Interviewer: What is the target, and where does the binder sit?

Designer: It is an endonuclease/exonuclease/phosphatase domain-containing protein from Bacteroidota. The site consists mostly of loops that mix charged, aromatic and aliphatic side chains. A 91-residue minibinder faces it with helices 1 and 4.

Interviewer: The target sequence is: MKKLFYFLAVIVLLASCNSKPIDLNVMSFNIRYDNPDDSLNNWQYRKDVAAKTIKSQNADIVGTQEVLVNQLNDLKSRLPEYNAIGVGREDGIEKGEYSAILYKKDRFKEIKSGYFWLSETPEVAGSKGWDGACERIATWAILEDISSKKQLFFINTHLDHVGKIARQEGVTLLLSRANALANGLPIIMTGDFNATPESDVIKHVTDVNSPEHLIHSKDIAVEKSGTDWTFHGFGKVPMERREFIDYVFVSKGIKVAKHSVLPEKLDDIFISDHSVVVAQIEIK

The starting binder, our first working design, is: RREEEREAKRALQRLAERLHRLYRRAYYFRYFGITEEDIRAFEEFEESLERFRKHYRRYLANEENRRRFFRMVENFERLQRYMREQLEEEE

Co-folded model of the target and the binder:
């Protein structure tokens, strides 16, 4: 009885002492996997500007997609101030694309992390979900801001581009797992959802009638900049076919000062075939 | 017999690599449309699957080999359905 009461009192005191808000720059960044067919836009020509983009935006946490193990190593070598979390989607080790999370190691303590497949068997490495064409993985972390002691739940993924059911069921699984794992913590969800804001998939994520819903950070941002699309195919996609498919979602209570879709190029080099999305958020 | 098994494994691996390339091509159907080359690539792959099935019947008598091959067939049929859906949306 007394020890349980003391434990509850300690929790309350810690929450009170760390009530000051924290500001974060959060990024969703599909880096485009290393593909020789990209020719003058392949990874060898983009890796420096990819790392420079993360650094110049002063990104605190980055959800990345389409990251092969060599690309992850190239980023880690250029960004020594970041830790990386993730595994390859094909085998749960290093084969295939990562949905890796990068975070500033001098700002955050990693309390817990993990990953699961967007499938009927989420704990089975390399499992494909429903009608999906590819293995799809979600990577998550509970991170503690060292200065304030505030904790947050961050999850990053890349939904299937072929399977309509896979995208819908994948979002259901993501929301269920994120809410359970976060257990009341603020939630940030990043990713390439291969779905537009008007789609049933995104309407499901943002359905205010669901207790598990999240908010598209662009919708509540005080300041907005950039285009209304995020996929441009290294500038080759016709303007009328470009779509907004890359997101930063936040849970209720998170404020968004700015939402930015970054320019396609840095130093006259395409950063990726997707635009980088940045949200400046405040967690209370 | 061991030679035929090695041949079949190499052929199946080449089919798997081609299927991965078809998945990557399919990503662009929404953005660039579907070309005659895309349609031909899918048709050629379907023919290659049938040739494999006919040529390597002994290899496919083994249950594990058969399951692997028909999972590939199923995955390809999924992509064919996706391409058909995208062609209908283009119209």
């Amino acid at each position: 009885m007394k020890k349980l009461f003391y434990f509850l009192a300690v929790i309350v005191l810690l929450a009170s002492c760390n009530s000051k808000p924290i500001d974060l720059n959060v990024m969703s960044f599909n880096i485009r996997y290393d593909n020789p067919d990209d020719s003058l836009n392949n990874w060898q020509y983009r890796k420096d500007v990819a790392a420079k983009t993360i650094k110049s935006q002063n990104a605190d946490i980055v959800g990345t997609q389409e990251v092969l193990v060599n690309q992850l190593n190239d980023l880690k070598s250029r960004l020594p101030e970041y830790n990386a979390i993730g595994v390859g989607r094909e085998d749960g080790i290093e084969k295939g694309e990562y949905s890796a999370i990068l975070y500033k190691k001098d700002r955050f303590k990693e309390i817990k992390s993990g990953y699961f497949w967007l499938s009927e068997t989420p704990e089975v490495a390399g499992s494909k979900g429903w009608d999906g064409a590819c293995e799809r993985i979600a990577t998550w972390a509970i991170l503690e801001d060292i200065s304030s002691k505030k904790q947050l739940f961050f999850i990053n993924t890349h939904l299937d581009h072929v399977g309509k059911i896979a995208r819908q069921e994948g979002v259901t699984l993501l929301l269920s797992r994120a809410n359970a794992l976060a257990n009341g913590l603020p939630i940030i969800m990043t990713g390439d959802f291969n779905a537009t804001p008007e789609s049933d998939v995104i309407k499901h994520v943002t359905d205010v009638n669901s207790p598990e819903h999240l908010i598209h950070s662009k919708d509540i941002a005080v300041e907005k900049s950039g285009t209304d699309w995020t996929f441009h195919g290294f500038g080759k996609v016709p303007m009328e076919r470009r779509e907004f498919i890359d997101y930063v979602f936040v849970s209720k209570g998170i404020k968004v000062a700015k939402h930015s879709v970054l320019p396609e190029k840095l130093d006259d080099i395409f950063i990726s075939d997707h635009s980088v999305v940045v949200a400046q958020i405040e967690i209370k | 017999r061991r030679e035929e098994e090695r041949e079949a494994k190499r052929a199946l691996q080449r089919l798997a690599e081609r299927l991965h390339r078809l998945y990557r091509r399919a990503y662009y159907f929404r953005y660039f449309g579907i070309t005659e080359e895309d349609i031909r690539a899918f048709e050629e792959f379907e023919e290659s699957l049938e040739r494999f099935r006919k040529h390597y019947r002994r290899y496919l008598a083994n249950e594990e080999n058969r399951r692997r091959f028909f999972r590939m067939v199923e995955n390809f049929e999924r992509l064919q359905r996706y391409m058909r859906e995208q062609l209908e949306e283009e119209e």

Designer: Every structure and outcome here is computed by a model, with no binding measured.

Interviewer: What does R30→S do in binder helix 1?

Designer: It is predicted to be harmful. Arginine makes a salt bridge with target E243 and hydrogen bonds to target N194 and R241. Serine probably cannot reach as far, and the model finds no reliable placement for this binder. R30 stays.

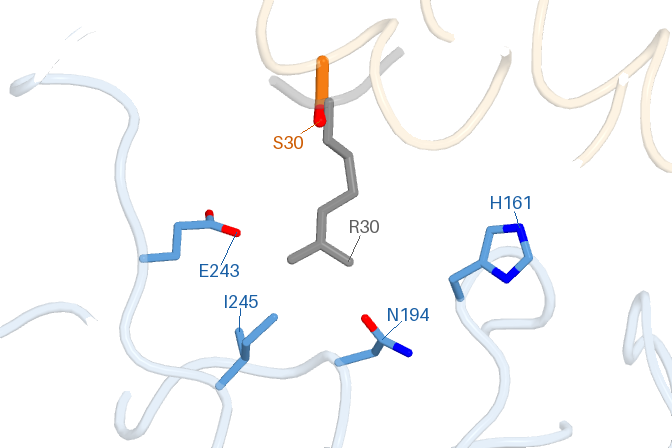
R30→S beside target H161, N194, E243 and I245, with the old side chain gray, the new one orange and target residues blue. Dashes in these pictures mark polar contacts in a single prediction; the discussion ignores those that don't recur across predictions.

Interviewer: And R71→V, in helix 4?

Designer: The prediction is essentially unchanged. Neither side chain holds a lasting contact with the target, and the working design keeps R71.

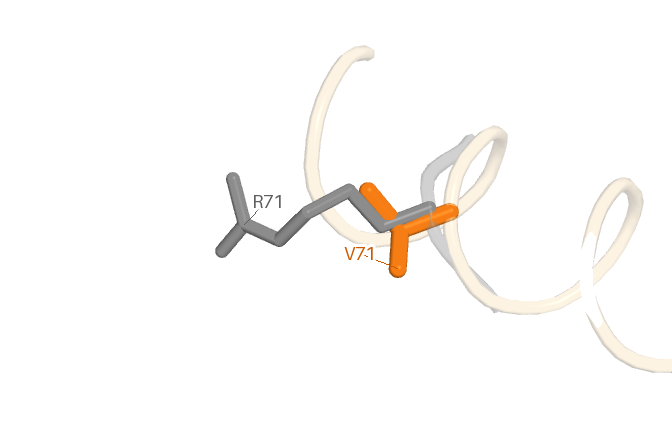
R71→V, with no target residue near enough to draw.

Interviewer: What about R78→W, on the same helix?

Designer: That is expected to hurt, so it is dropped. Arginine rests against target D131 and hydrogen-bonds to the G132 backbone. With tryptophan the binding position becomes uncertain, perhaps because a rigid, bulky ring suits this polar spot poorly.

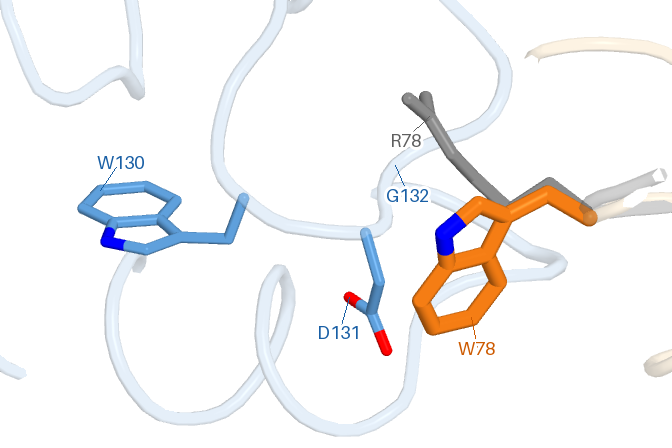
R78→W overlaid on the earlier pose, near target W130, D131 and G132.

Interviewer: How does K9→E fare?

Designer: It is predicted to be harmless, but is not adopted. This early position in helix 1 has no consistent target partner with either charge.

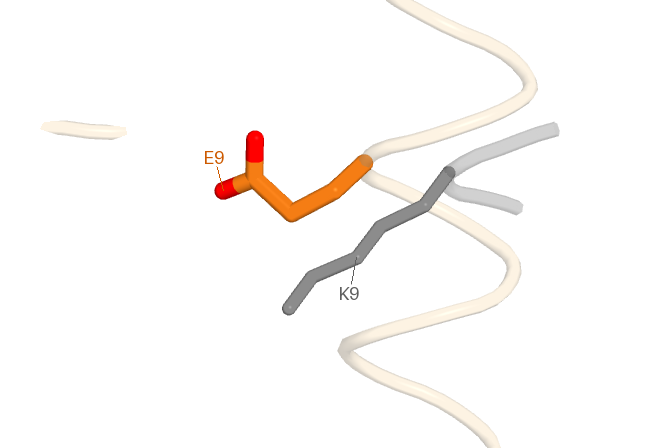
K9→E, with no target residue within drawing distance.

Interviewer: And E89→S, near the end of helix 4?

Designer: By the model, binding is about equally likely. A salt bridge with target K164 disappears, suggesting that this pair contributes little. E89 remains.

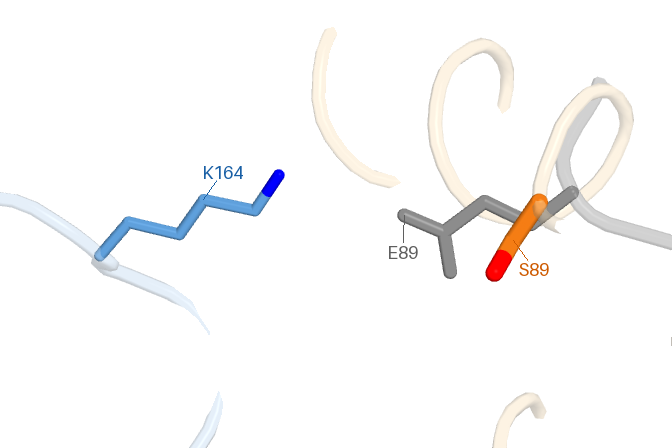
E89→S with target K164.

Interviewer: Suppose Y31→R in helix 1 comes with E85→R in helix 4?

Designer: That design is predicted to bind more weakly, and neither change is kept. Binder Y31 lies against target F231, V237 and E243 and hydrogen-bonds to E243, whereas binder E85 only grazes target K164. The new design has no dependable pose. Losing the tyrosine is the likelier cause, though the pair does not isolate it.

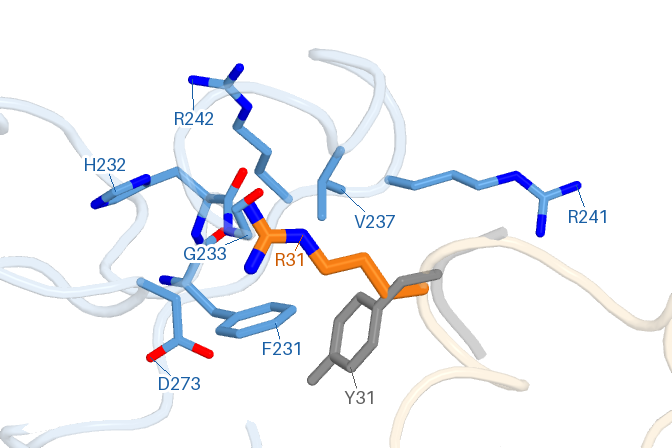
Y31→R overlaid on the earlier pose, with target residues including F231, V237 and R241.

Interviewer: What happens with Y23→F in helix 1?

Designer: The modelled interface holds level. Phenylalanine preserves the contact with target A133 and the backbone hydrogen bond to H161, and also meets V162. The hydroxyl seems dispensable in this setting, but Y23 stays.

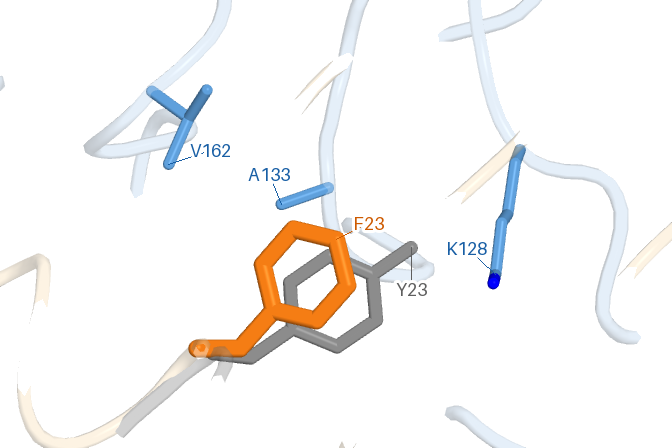
Y23→F near target K128, A133 and V162.

Interviewer: And Y27→R in helix 1 with Y82→F in helix 4?

Designer: The modelled interface improves, and both enter the working design. Binder Y27 sits against target H161 and F231. Arginine keeps H161 and adds a salt bridge to target E66 and a hydrogen bond to H274, despite the target's positive R32 nearby. Either ring at binder position 82 contacts target V162.

Elsewhere, binder Y23 gains contact with target C134 and hydrogen bonds to R136 and D160. Binder R30 loses its bond to target N194, but also its closeness to the like-charged R167. The new polar links may explain the gain, though neither change can be credited alone.

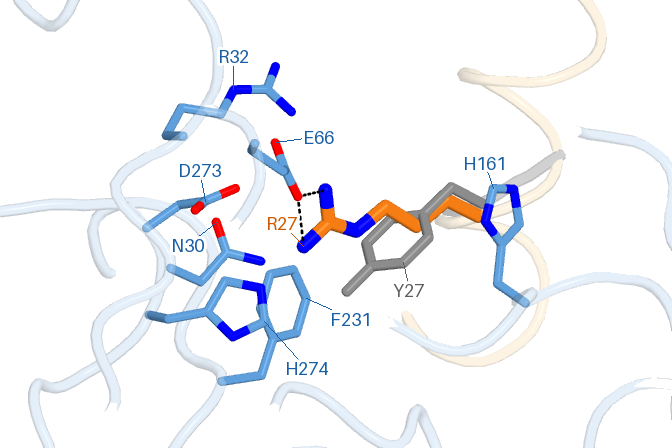
Y27→R among target residues including R32, E66, H161, F231 and H274.

Interviewer: What of F32→E in helix 1 with N75→Q in helix 4?

Designer: Binding becomes less likely, by the model, so both are discarded. Phenylalanine covers target K236, V237 and P238, while glutamate merely brushes R241. Glutamine settles against target K128 and A133, where asparagine only skims K128, but binder Y28 loses its hydrogen bond to target R32. The lost nonpolar packing plausibly outweighs any gain.

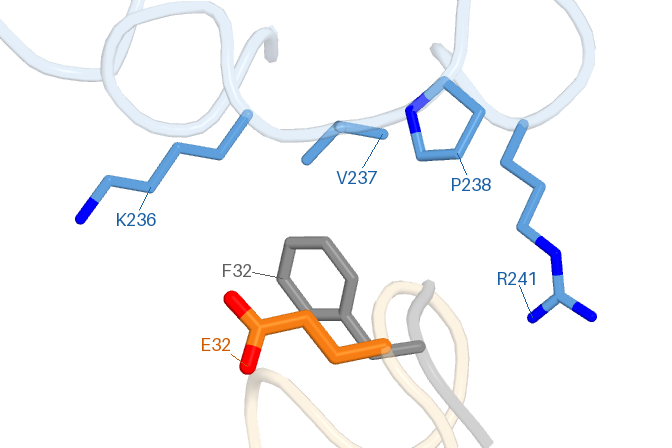
F32→E with target K236, V237, P238 and R241.

Interviewer: And R30→Q together with F32→Y?

Designer: The pair is predicted to be very harmful and is left out. The working design has a salt bridge from R30 to target E243, and F32 on the patch around target V237. This design cannot be placed with confidence. Removing the charge, adding the hydroxyl or both could be responsible.

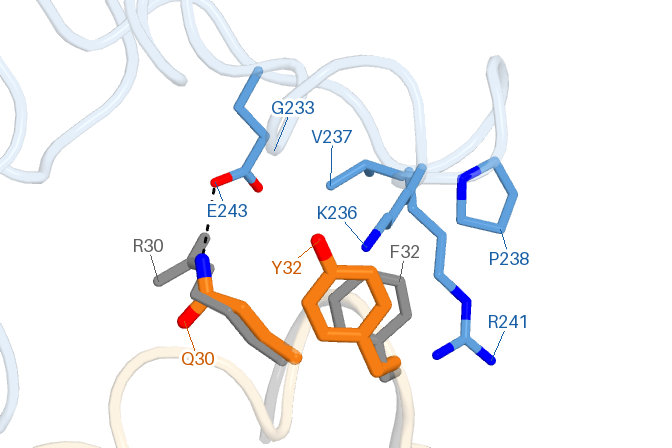
F32→Y and R30→Q near target residues including K236, V237, P238 and E243.

Interviewer: What does L79→I do in helix 4?

Designer: It is expected to help, and is carried forward. Leucine hardly reaches target V162, whereas isoleucine nestles against A133, so branching nearer the backbone may fit better. Binder Y23 also gains packing with target D160, and binder R30 and N75 gain hydrogen bonds to target R241 and A133, respectively.

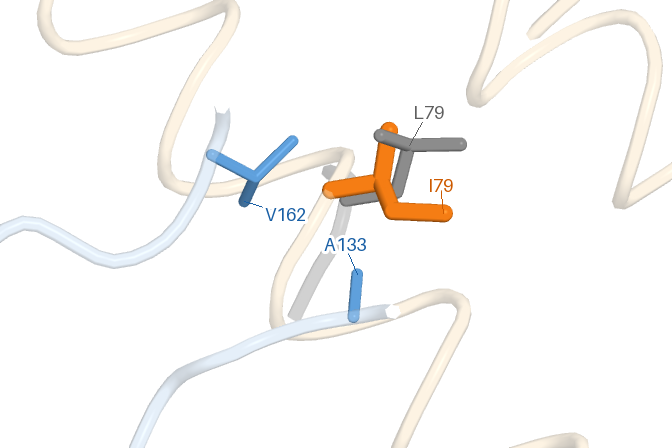
L79→I beside target A133 and V162.

Interviewer: And its neighbour, R78→N?

Designer: This design is predicted to bind more tightly and becomes the working design. Arginine hydrogen-bonds to the target backbone at W130 and G132. Asparagine does so at D131 and G132, still leaning on D131. Binder N75 trades its bond to target A133 for contact with K128, and binder Y23 loses a bond to target H161. A compact amide may match this loop's backbone better than a long, flexible side chain.

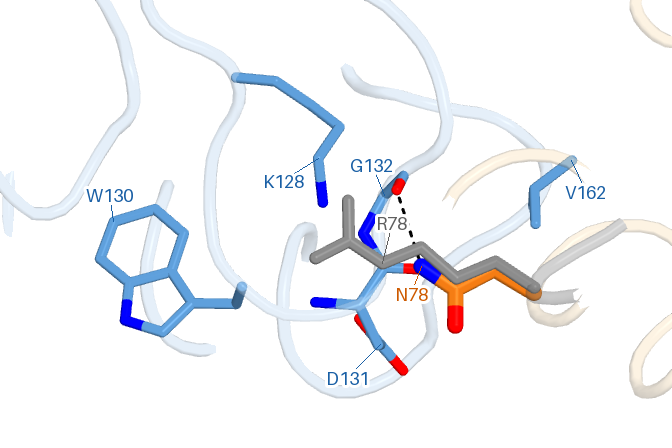
R78→N with target K128, W130, D131, G132 and V162.

Interviewer: How about R24→H in helix 1?

Designer: The expected effect is neutral, so R24 stays. Both residues lie against target Y33. Histidine replaces the salt bridge to target E97 with a hydrogen bond and avoids the like charge of R89. Binder H20 and Y28 gain contacts with target Y33 and D273, respectively, while binder N78 loses its packing against target D131. These shifts may cancel.

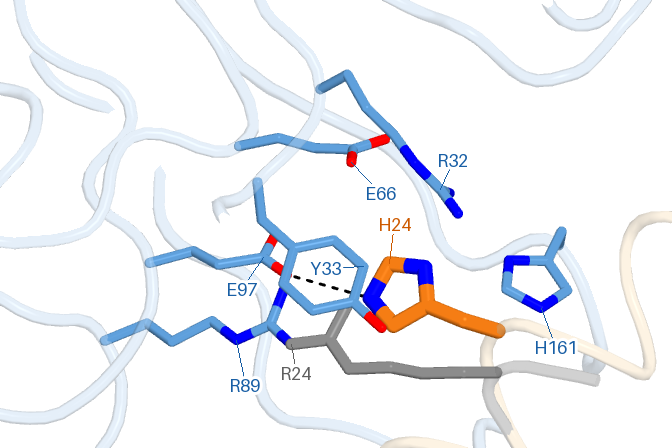
R24→H among target residues including Y33, R89 and E97.

Interviewer: What follows from R27→L with F32→D?

Designer: The modelled interface deteriorates sharply, leaving no trustworthy pose, and neither is kept. Leucine cannot reproduce arginine's polar links to target E66 and H274, and aspartate lacks the ring that covers target K236 and V237. Either loss might matter.

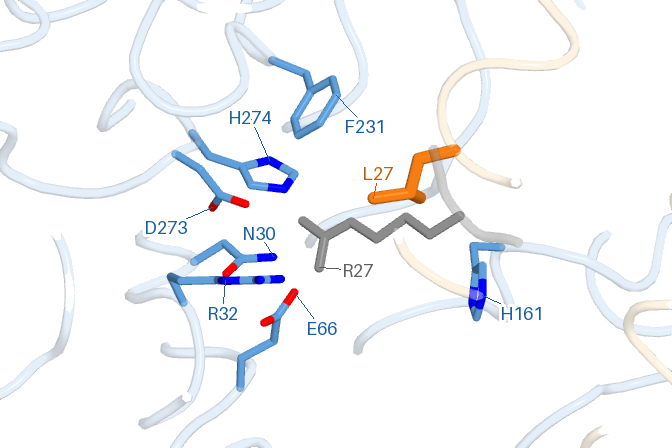
R27→L among target residues including E66, H161, F231 and H274.

Interviewer: And Y31→I alone?

Designer: The design is far less likely to bind, by the model, and has no clear placement, so Y31 stays. Tyrosine spans target F231 and V237 while hydrogen-bonding to E243. Being hydrophobic is apparently not enough here.

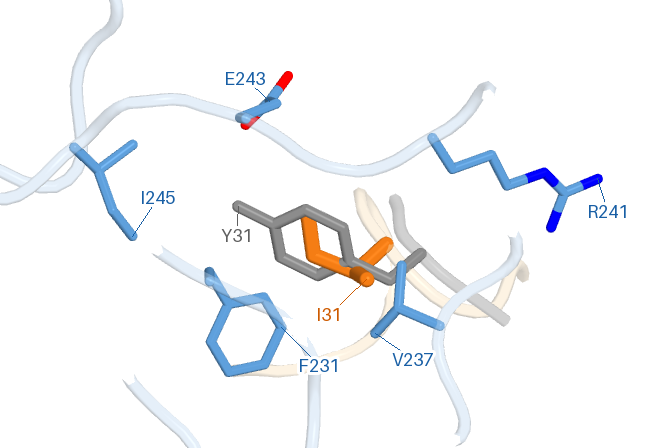
Y31→I with target F231, V237, R241, E243 and I245.

Interviewer: What about R30→E with E85→R?

Designer: Together they are expected to hurt, and both are set aside. The salt bridge with target E243 gives way to neighbouring negative charges. That repulsion probably outweighs new hydrogen bonds from binder E30's backbone to target R241 and from binder Y23 to target H161. Binder position 85 goes from no stable contact to a glancing one with target V162, and its share is unresolved.

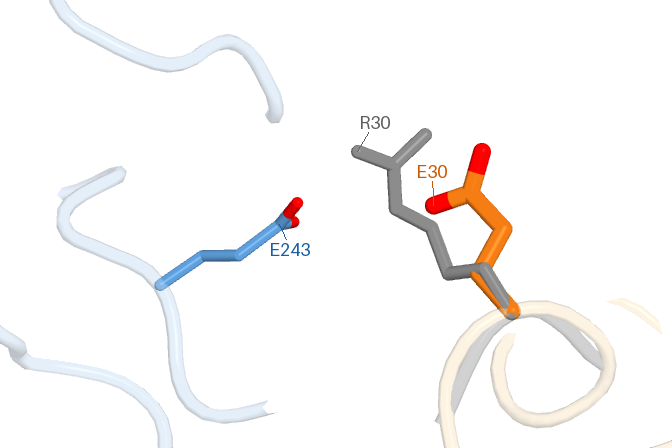
R30→E beside target E243.

Interviewer: And L19→K in helix 1?

Designer: It is predicted to be helpful and joins the working design. Leucine has no regular target partner, but lysine hydrogen-bonds to the backbone of target A133, presumably thanks to its reach and terminal amine. Binder R27 gains contact with target F231 while losing its E66 salt bridge, and binder N75 loses its packing against target K128.

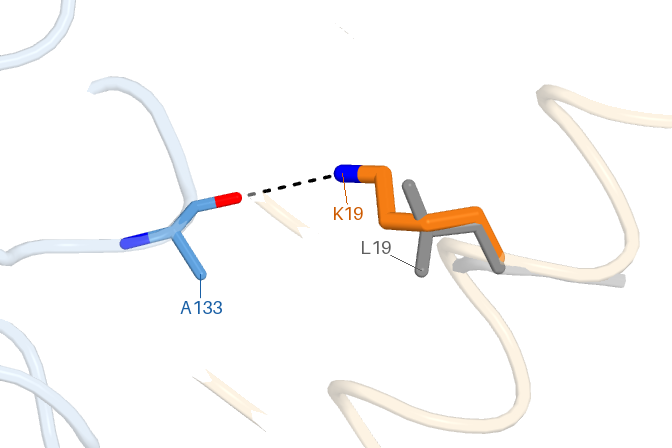
L19→K beside target A133.

Interviewer: Which design comes out best overall?

Designer: The one carrying L19→K, Y27→R, R78→N, L79→I and Y82→F. Its interface is confidently modelled, and it is predicted to bind far more tightly than the start.

Its sequence is: RREEEREAKRALQRLAERKHRLYRRARYFRYFGITEEDIRAFEEFEESLERFRKHYRRYLANEENRRRFFRMVENFENIQRFMREQLEEEE

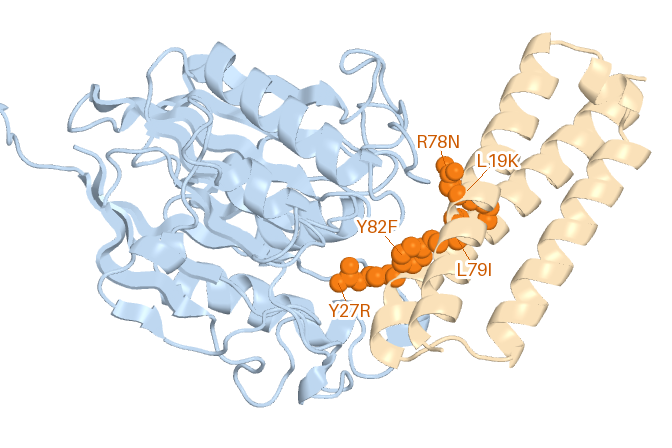
The final complex, with the target pale blue, the binder pale orange and side chains that differ from the start as orange spheres.

Interviewer: What does this target want from a binder?

Designer: On helix 1, the predictions favor aromatic rings alongside long, positive side chains. Binder Y31 and F32 cover the patch around target V237, Y23 fits between target A133 and H161, and Y28 meets target R32 and F231. Binder R30 pairs with target E243, R27 hydrogen-bonds to target N194 and H274, and K19 reaches the target backbone. Position 24 accepts arginine or histidine.

On helix 4, they favor a small amide at 78 for the backbone of target D131 and G132, with nonpolar I79 and F82 against target A133 and V162. They disfavor serine at binder position 30, isoleucine at 31 and tryptophan at 78. Less directly, paired changes warn against acids at 30 or 32, leucine at 27 and arginine at 31.